The target was an S4 domain-containing protein from Gammaproteobacteria, possibly a single domain of a longer chain. Its binding site took in a helix and loop near the N-terminus, along with loops and a strand near the C-terminus.

Target sequence: MTQEINLKSEISATHTGLRLDQALAELFPDYSRTRIKEWILDGKVSVDGTVVNKPREKVLESQEIEV

The starting antibody Fv: VH: QVQLQESGPGLVKPSETLSLTCTVSGGSDDDGAYYWGWIRQPPGKGLEWIGSIYYTGRAYYNPSLKSRVTISVDTSKNQFSLKMNSMTAADTAVYYCARSEVLYGSDNPPGGFLAFYYWGQGTLVTVSS VL: QSALTQPPSVSGAPGQRVAISCTGSSANNVNLTRVHWYQQLPRTAPKLLIYGNNNRPSGVPDRFSGSQSGTSASLVITGLQPEDEADYFCQSSGKSTKYKVFGTGTKVTVL

A model of the two together, with the target as the first chain:
Amino acid sequence: MTQEINLKSEISATHTGLRLDQALAELFPDYSRTRIKEWILDGKVSVDGTVVNKPREKVLESQEIEV
Amino acid sequence: QVQLQESGPGLVKPSETLSLTCTVSGGSDDDGAYYWGWIRQPPGKGLEWIGSIYYTGRAYYNPSLKSRVTISVDTSKNQFSLKMNSMTAADTAVYYCARSEVLYGSDNPPGGFLAFYYWGQGTLVTVSS
Amino acid sequence: QSALTQPPSVSGAPGQRVAISCTGSSANNVNLTRVHWYQQLPRTAPKLLIYGNNNRPSGVPDRFSGSQSGTSASLVITGLQPEDEADYFCQSSGKSTKYKVFGTGTKVTVL
């Protein structure tokens, strides 16, 4: 059995226009940028319920991020 | 350059459903950093935001209109649409499609500001009883 | 959904300074830290004039500026020109960034 990690956050107005990898690094500071980039590339990150695997994709206010 | 054009009927009967389409042309590939929106303006009155949609299909609606509005996107056609049920005379307005863009401030904040930068020319929709 | 309050009209002679206020009511939860302004010439679509309280998009003259203080934002036009005669709308978010709210609109008349 693999224990599941479930991280969830909403993009604030101050984070609008950041890259997805930068936004996640600020939202989840306990995790390294390398680990965050790996999650994105591995398809483990969703934006408003849709998987996004491009670390450079910009995020917008109100979006819900889930790992 | 990005251009937006509304299309649809200019006349709708009371109680019927309005359907409008916005066709997007121009521009280059980008990273999806924008919302597409519908805004309306009754003649001689102010602007009212109807709703916005992201390319993935996630939509946000004006709470006062949410019960009768649906916005959808078809990325294969570069189009997004508005459907508004139960039209009344109070819904007579010019309907605009617009696209909000991330615009960055003077030089160095890590984020930016989301504002309606591109607008269609607008289409008058009259609800005739 | 609440509107942001603007004066219905302001006027000035050419060369003068006019200011347009944009105020959230004490009962509404409008975010006035990120206000945008739109100019609407007669029978045309709105045009983005100011974003994020005080930033100008390319092509907007520097006689247009914005400011924010407390629960109010302002658009200022210095050196008023005849072509500035238009309607002006502020826009911000409502209770949540999910919802957008326009101001009631201000007609600027050049005397």

All structures and binding outcomes here were computed by a model, and none was measured. Numbering is sequential along each chain. Antibody residues carry a VH or VL label, and unlabelled residues are the target's.

Round 1 combined VH Y54A, VH P110G and VL T97M. The tyrosine had rested against L60 and Q63, the proline grazed L18, and the threonine touched E61 and hydrogen-bonded to S62. The predicted effect was strongly negative, and no reliable pose emerged. Removing the aromatic ring may have hurt, but no mutation was isolated.

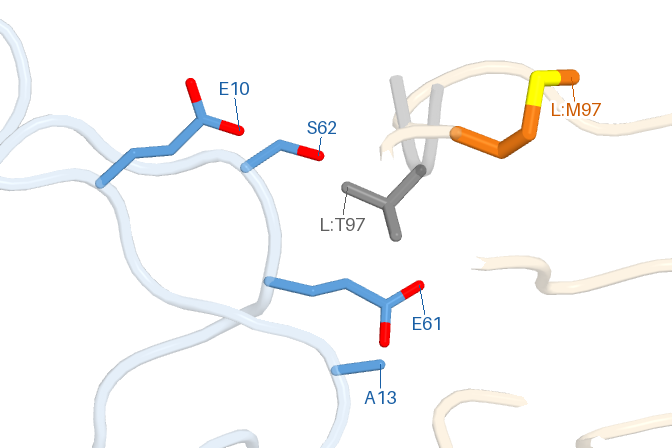
VL T97M overlaid on the earlier pose near E10, A13, E61 and S62, with the old side chain gray, the new one orange and target residues blue. The close-ups each come from a single predicted structure, whose polar contacts are dashed; only those that persist from model to model count as bonds in the text.

Round 2 tried VH D31G, VH Y54W and VH L114F. The aspartate had no stable contact, the tyrosine lay on L60 and Q63, and the leucine on E61. This too had a large negative predicted effect, leaving the pose uncertain. The bigger rings may have crowded the interface.

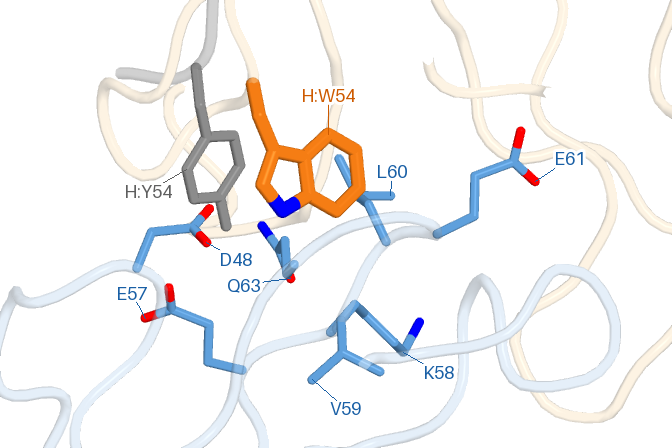
VH Y54W overlaid on the earlier pose near E57, K58, L60 and Q63.

Round 3 made a single mutation, VH G111R, at a CDR-H3 glycine that brushed T14, T16 and L18. The predicted effect was neutral, so the start remained the current lead. The arginine found no lasting partner.

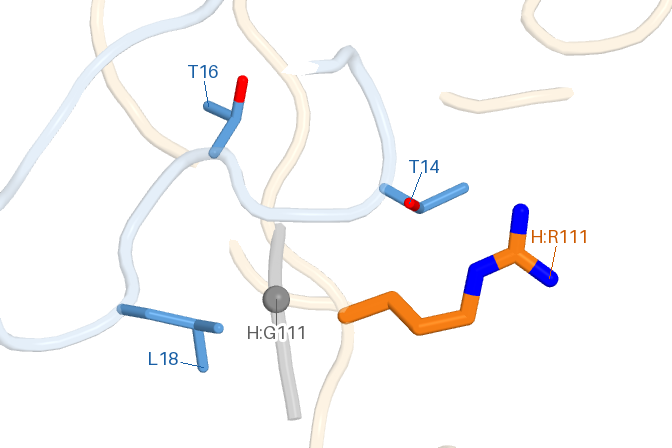
VH G111R beside T14, T16 and L18.

In round 4, VL T97Y replaced the threonine that met E61 and S62. Its predicted effect was negative. The tyrosine reached A13 and kept both the E61 contact and its backbone bond to S62, but the side-chain hydrogen bond disappeared. The extra packing perhaps fell short of compensating.

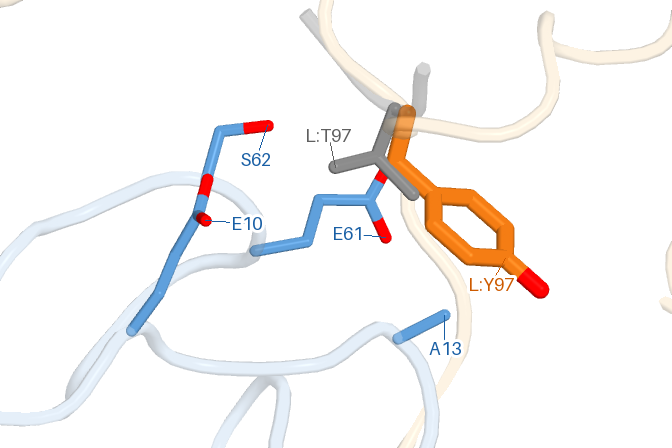
VL T97Y among E10, A13, E61 and S62.

Round 5 brought together VH A33G, VH P110R and VL T97F, whose original residues touched K58, grazed L18 and met E61 and S62, respectively. The net predicted effect was negligible. The arginine formed a salt bridge with E26 and the phenylalanine reached A13, while the glycine only skimmed the surface and VL K98 lost its salt bridge to E10. Gains and losses may have cancelled.

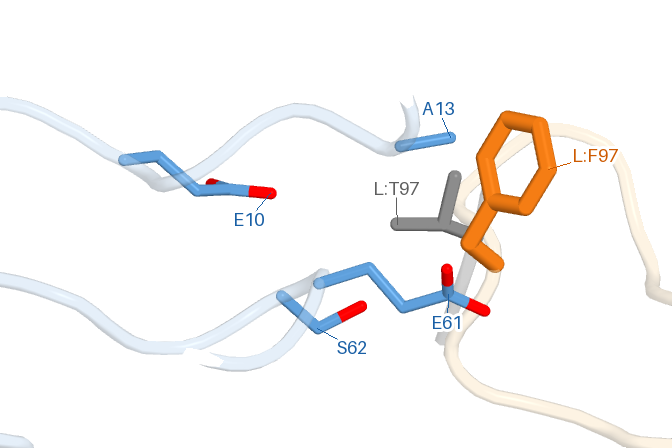
VL T97F among E10, A13, E61 and S62.

Round 6 tested VH Y60R, VH P110G and VH G111R. The tyrosine had leaned on S62 and bonded to its backbone, while the CDR-H3 pair made only glancing contact around T14, T16 and L18. The predicted effect was positive, and this became the current lead.

VH R60 kept the S62 bond and paired with D48. VH G110 bonded backbone to backbone with L18, and VH R111 lay against L18, bonded to the T14 backbone and formed a salt bridge with E26. Glycine offers flexibility and a backbone NH that proline lacks, which may have positioned an arginine that was idle in round 3. The share owed to VH R60 remained unknown.

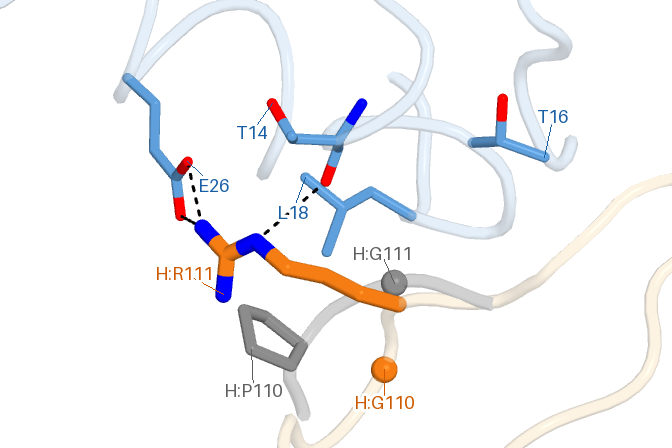
VH G111R and VH P110G beside T14, T16, L18 and E26.

Round 7 tried VH A33G alone, removing a methyl group that now touched K58 and L60. A positive predicted effect made this the current lead. The glycine scarcely met either residue, but VH D31 gained a salt bridge with K54, suggesting that CDR-H1 had settled differently. That apparently outweighed the loss of VH Y35's bond to E61 and VH Y54's contact with Q63.

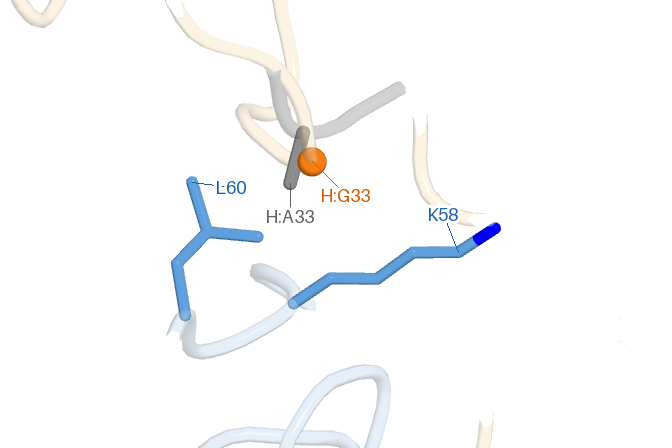
VH A33G next to K58 and L60.

Round 8 introduced VH Y55D, where the tyrosine both lay against E57 and hydrogen-bonded to it. The predicted effect came out negative. The aspartate held no contact, and neighbouring VH Y54 shifted from E57 toward E61, S62 and Q63. A short acidic side chain probably made a poor partner for a glutamate.

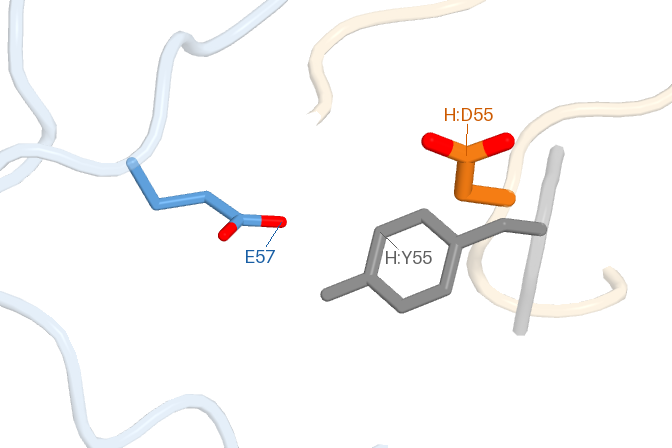
VH Y55D next to E57.

Round 9 combined VH D31K, VH G110L and VH R111I. The aspartate had paired with K54, the glycine bonded to L18, and the arginine engaged T14, L18 and E26. Together they had a negative predicted effect. None of the replacements kept a stable contact, and VH G112 lost its backbone bond to T16. Stripping polar links from both loops was the likely cost.

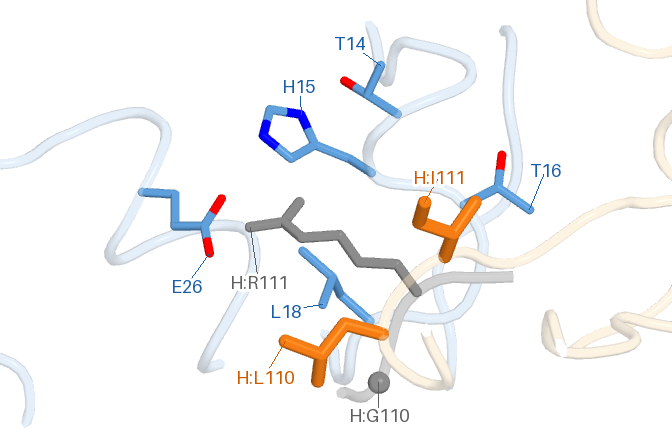
VH R111I and VH G110L near T14, T16, L18 and E26.

In round 10, VH Y35P replaced a tyrosine resting on L60. The predicted effect was sharply negative. Proline still touched L60, but VH D31 let go of K54, VH Y54 of E57 and VH T56 of T50. The tyrosine may therefore have helped shape the surrounding loops.

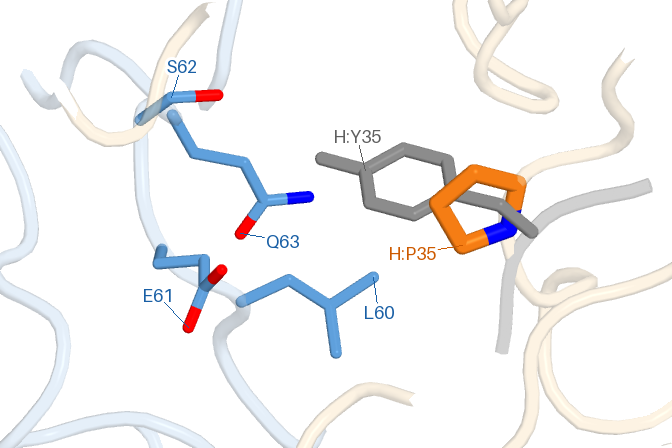
VH Y35P beside L60, E61, S62 and Q63.

Round 11 joined two reversions, VH R60Y and VH G110P, with VL T97Y. The arginine had engaged D48 and S62, the glycine L18, and the threonine E61 and S62. On balance, the predicted effect was negative. VL Y97 reached A13, but the reverted positions lost the D48 salt bridge and the L18 bond, and VH R111 slipped off T14 and L18. This fitted the idea that the glycine positioned its neighbour, without proving it.

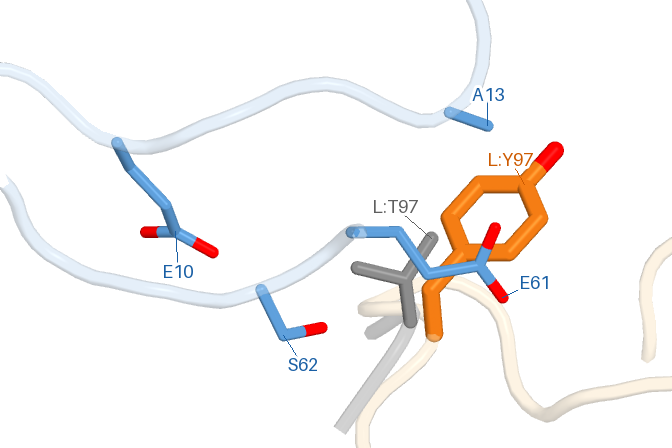
VL T97Y among E10, A13, E61 and S62.

Round 12 tested VH R58K, VL L32R and VL T97Y. The arginine had formed a salt bridge with D48, the leucine had no regular partner, and the threonine touched E61 and bonded to the S62 backbone. The combination's predicted effect was positive, and it became the current lead.

VH K58 touched D48 without a salt bridge, VL R32 made no lasting contact, and VL Y97 lay across A13 and E61 without bonding to S62. These contacts did not explain the gain, and the tyrosine could not be credited, having been unfavorable alone in round 4.

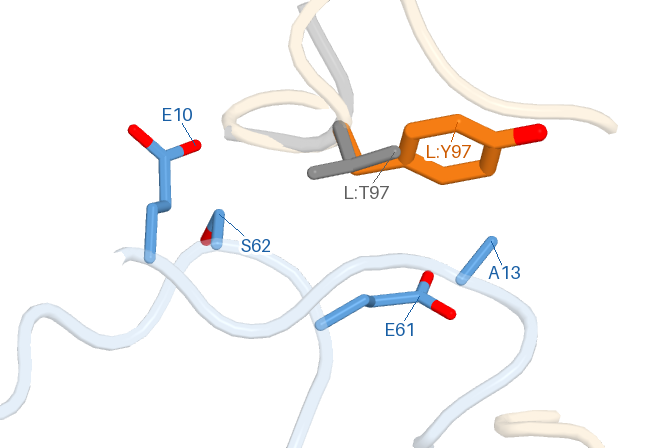
VL T97Y among E10, A13, E61 and S62.

Round 13 returned to the tyrosine on L60 with VH Y35M. Here the predicted effect was negative. Methionine lost L60, while VH Y54, VH T56 and VH R60 lost their links to E57, T50 and D48. As with proline, the disruption spread, suggesting that the ring supported CDR-H2.

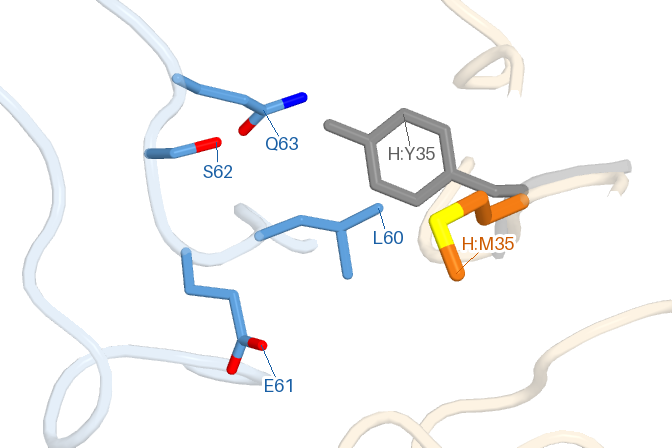
VH Y35M beside L60, E61, S62 and Q63.

Round 14 combined VH D31Y, VH Y35I and VH Y104S. The aspartate by now paired with R56 and bonded to the K58 backbone, VH Y35 sat on L60, and VH Y104 linked G17 and K58. The result was a large negative predicted effect. Isoleucine kept L60, but the other replacements held no contact, and VH R60 lost D48. Losing the polar links probably contributed, as may the missing ring at VH 35.

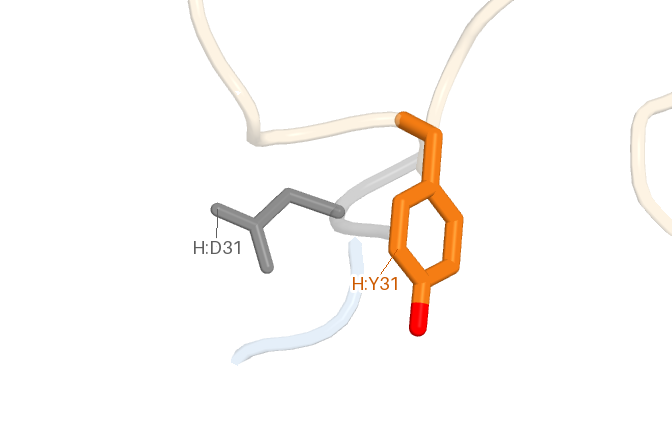
VH D31Y with the old binder overlaid on the new pose, and no target residue close enough to draw.

Round 15 tried VH G32Y, VH G112L and VL K98L. The first glycine skimmed E57 and K58, the second bonded backbone to backbone with T16, and the lysine rested on S62. The predicted effect was heavily negative, with no dependable pose. Bulky side chains may not have fitted where the glycines approached the target.

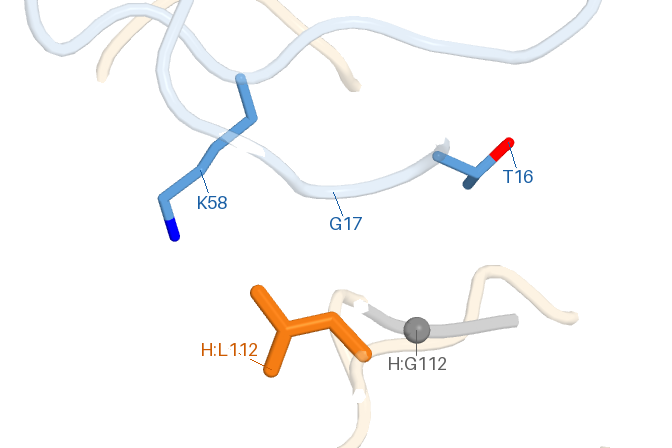
VH G112L overlaid on the earlier pose near T16, G17 and K58.

The best design was the round 12 lead, carrying VH A33G, R58K, Y60R, P110G and G111R with VL L32R and T97Y. It had a confidently modelled interface and was predicted to bind far better than the start.

Final sequence: VH: QVQLQESGPGLVKPSETLSLTCTVSGGSDDDGGYYWGWIRQPPGKGLEWIGSIYYTGKARYNPSLKSRVTISVDTSKNQFSLKMNSMTAADTAVYYCARSEVLYGSDNPGRGFLAFYYWGQGTLVTVSS VL: QSALTQPPSVSGAPGQRVAISCTGSSANNVNRTRVHWYQQLPRTAPKLLIYGNNNRPSGVPDRFSGSQSGTSASLVITGLQPEDEADYFCQSSGKSYKYKVFGTGTKVTVL

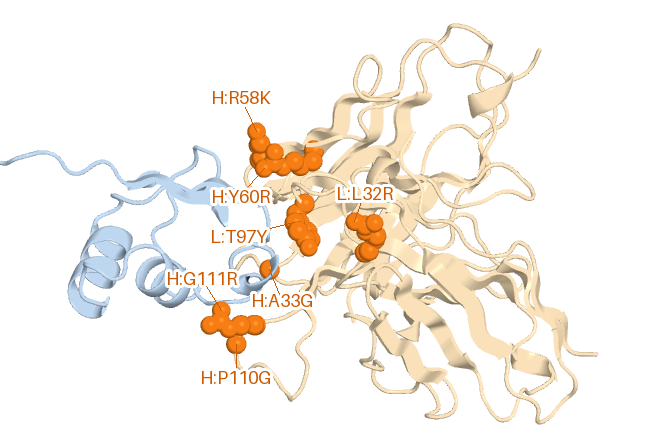
The final complex, with the target pale blue, the binder pale orange and side chains that differ from the start as orange spheres.

For this target, the predictions favored a CDR-H3 that met T16 and L18 backbone to backbone, using glycines at VH 110 and 112 around an arginine reaching T14 and E26. They favored tyrosine at VH 35 on L60 and at VH 55 on E57, and glycine at VH 33. The best design also kept VH Y54 on E57 and L60 and VH Y104 between G17 and K58, though neither was tested alone.

Complementary charges completed the modelled interface, with VH R60 facing D48, VH D31 facing R56 and VL K100 facing E61. Tyrosine at VL 97 was favored only alongside other mutations. The predictions argued against an acid opposite E57 and against proline or methionine at VH 35. Less directly, they discouraged resizing VH 54 or putting bulky hydrophobic residues in place of the interface glycines.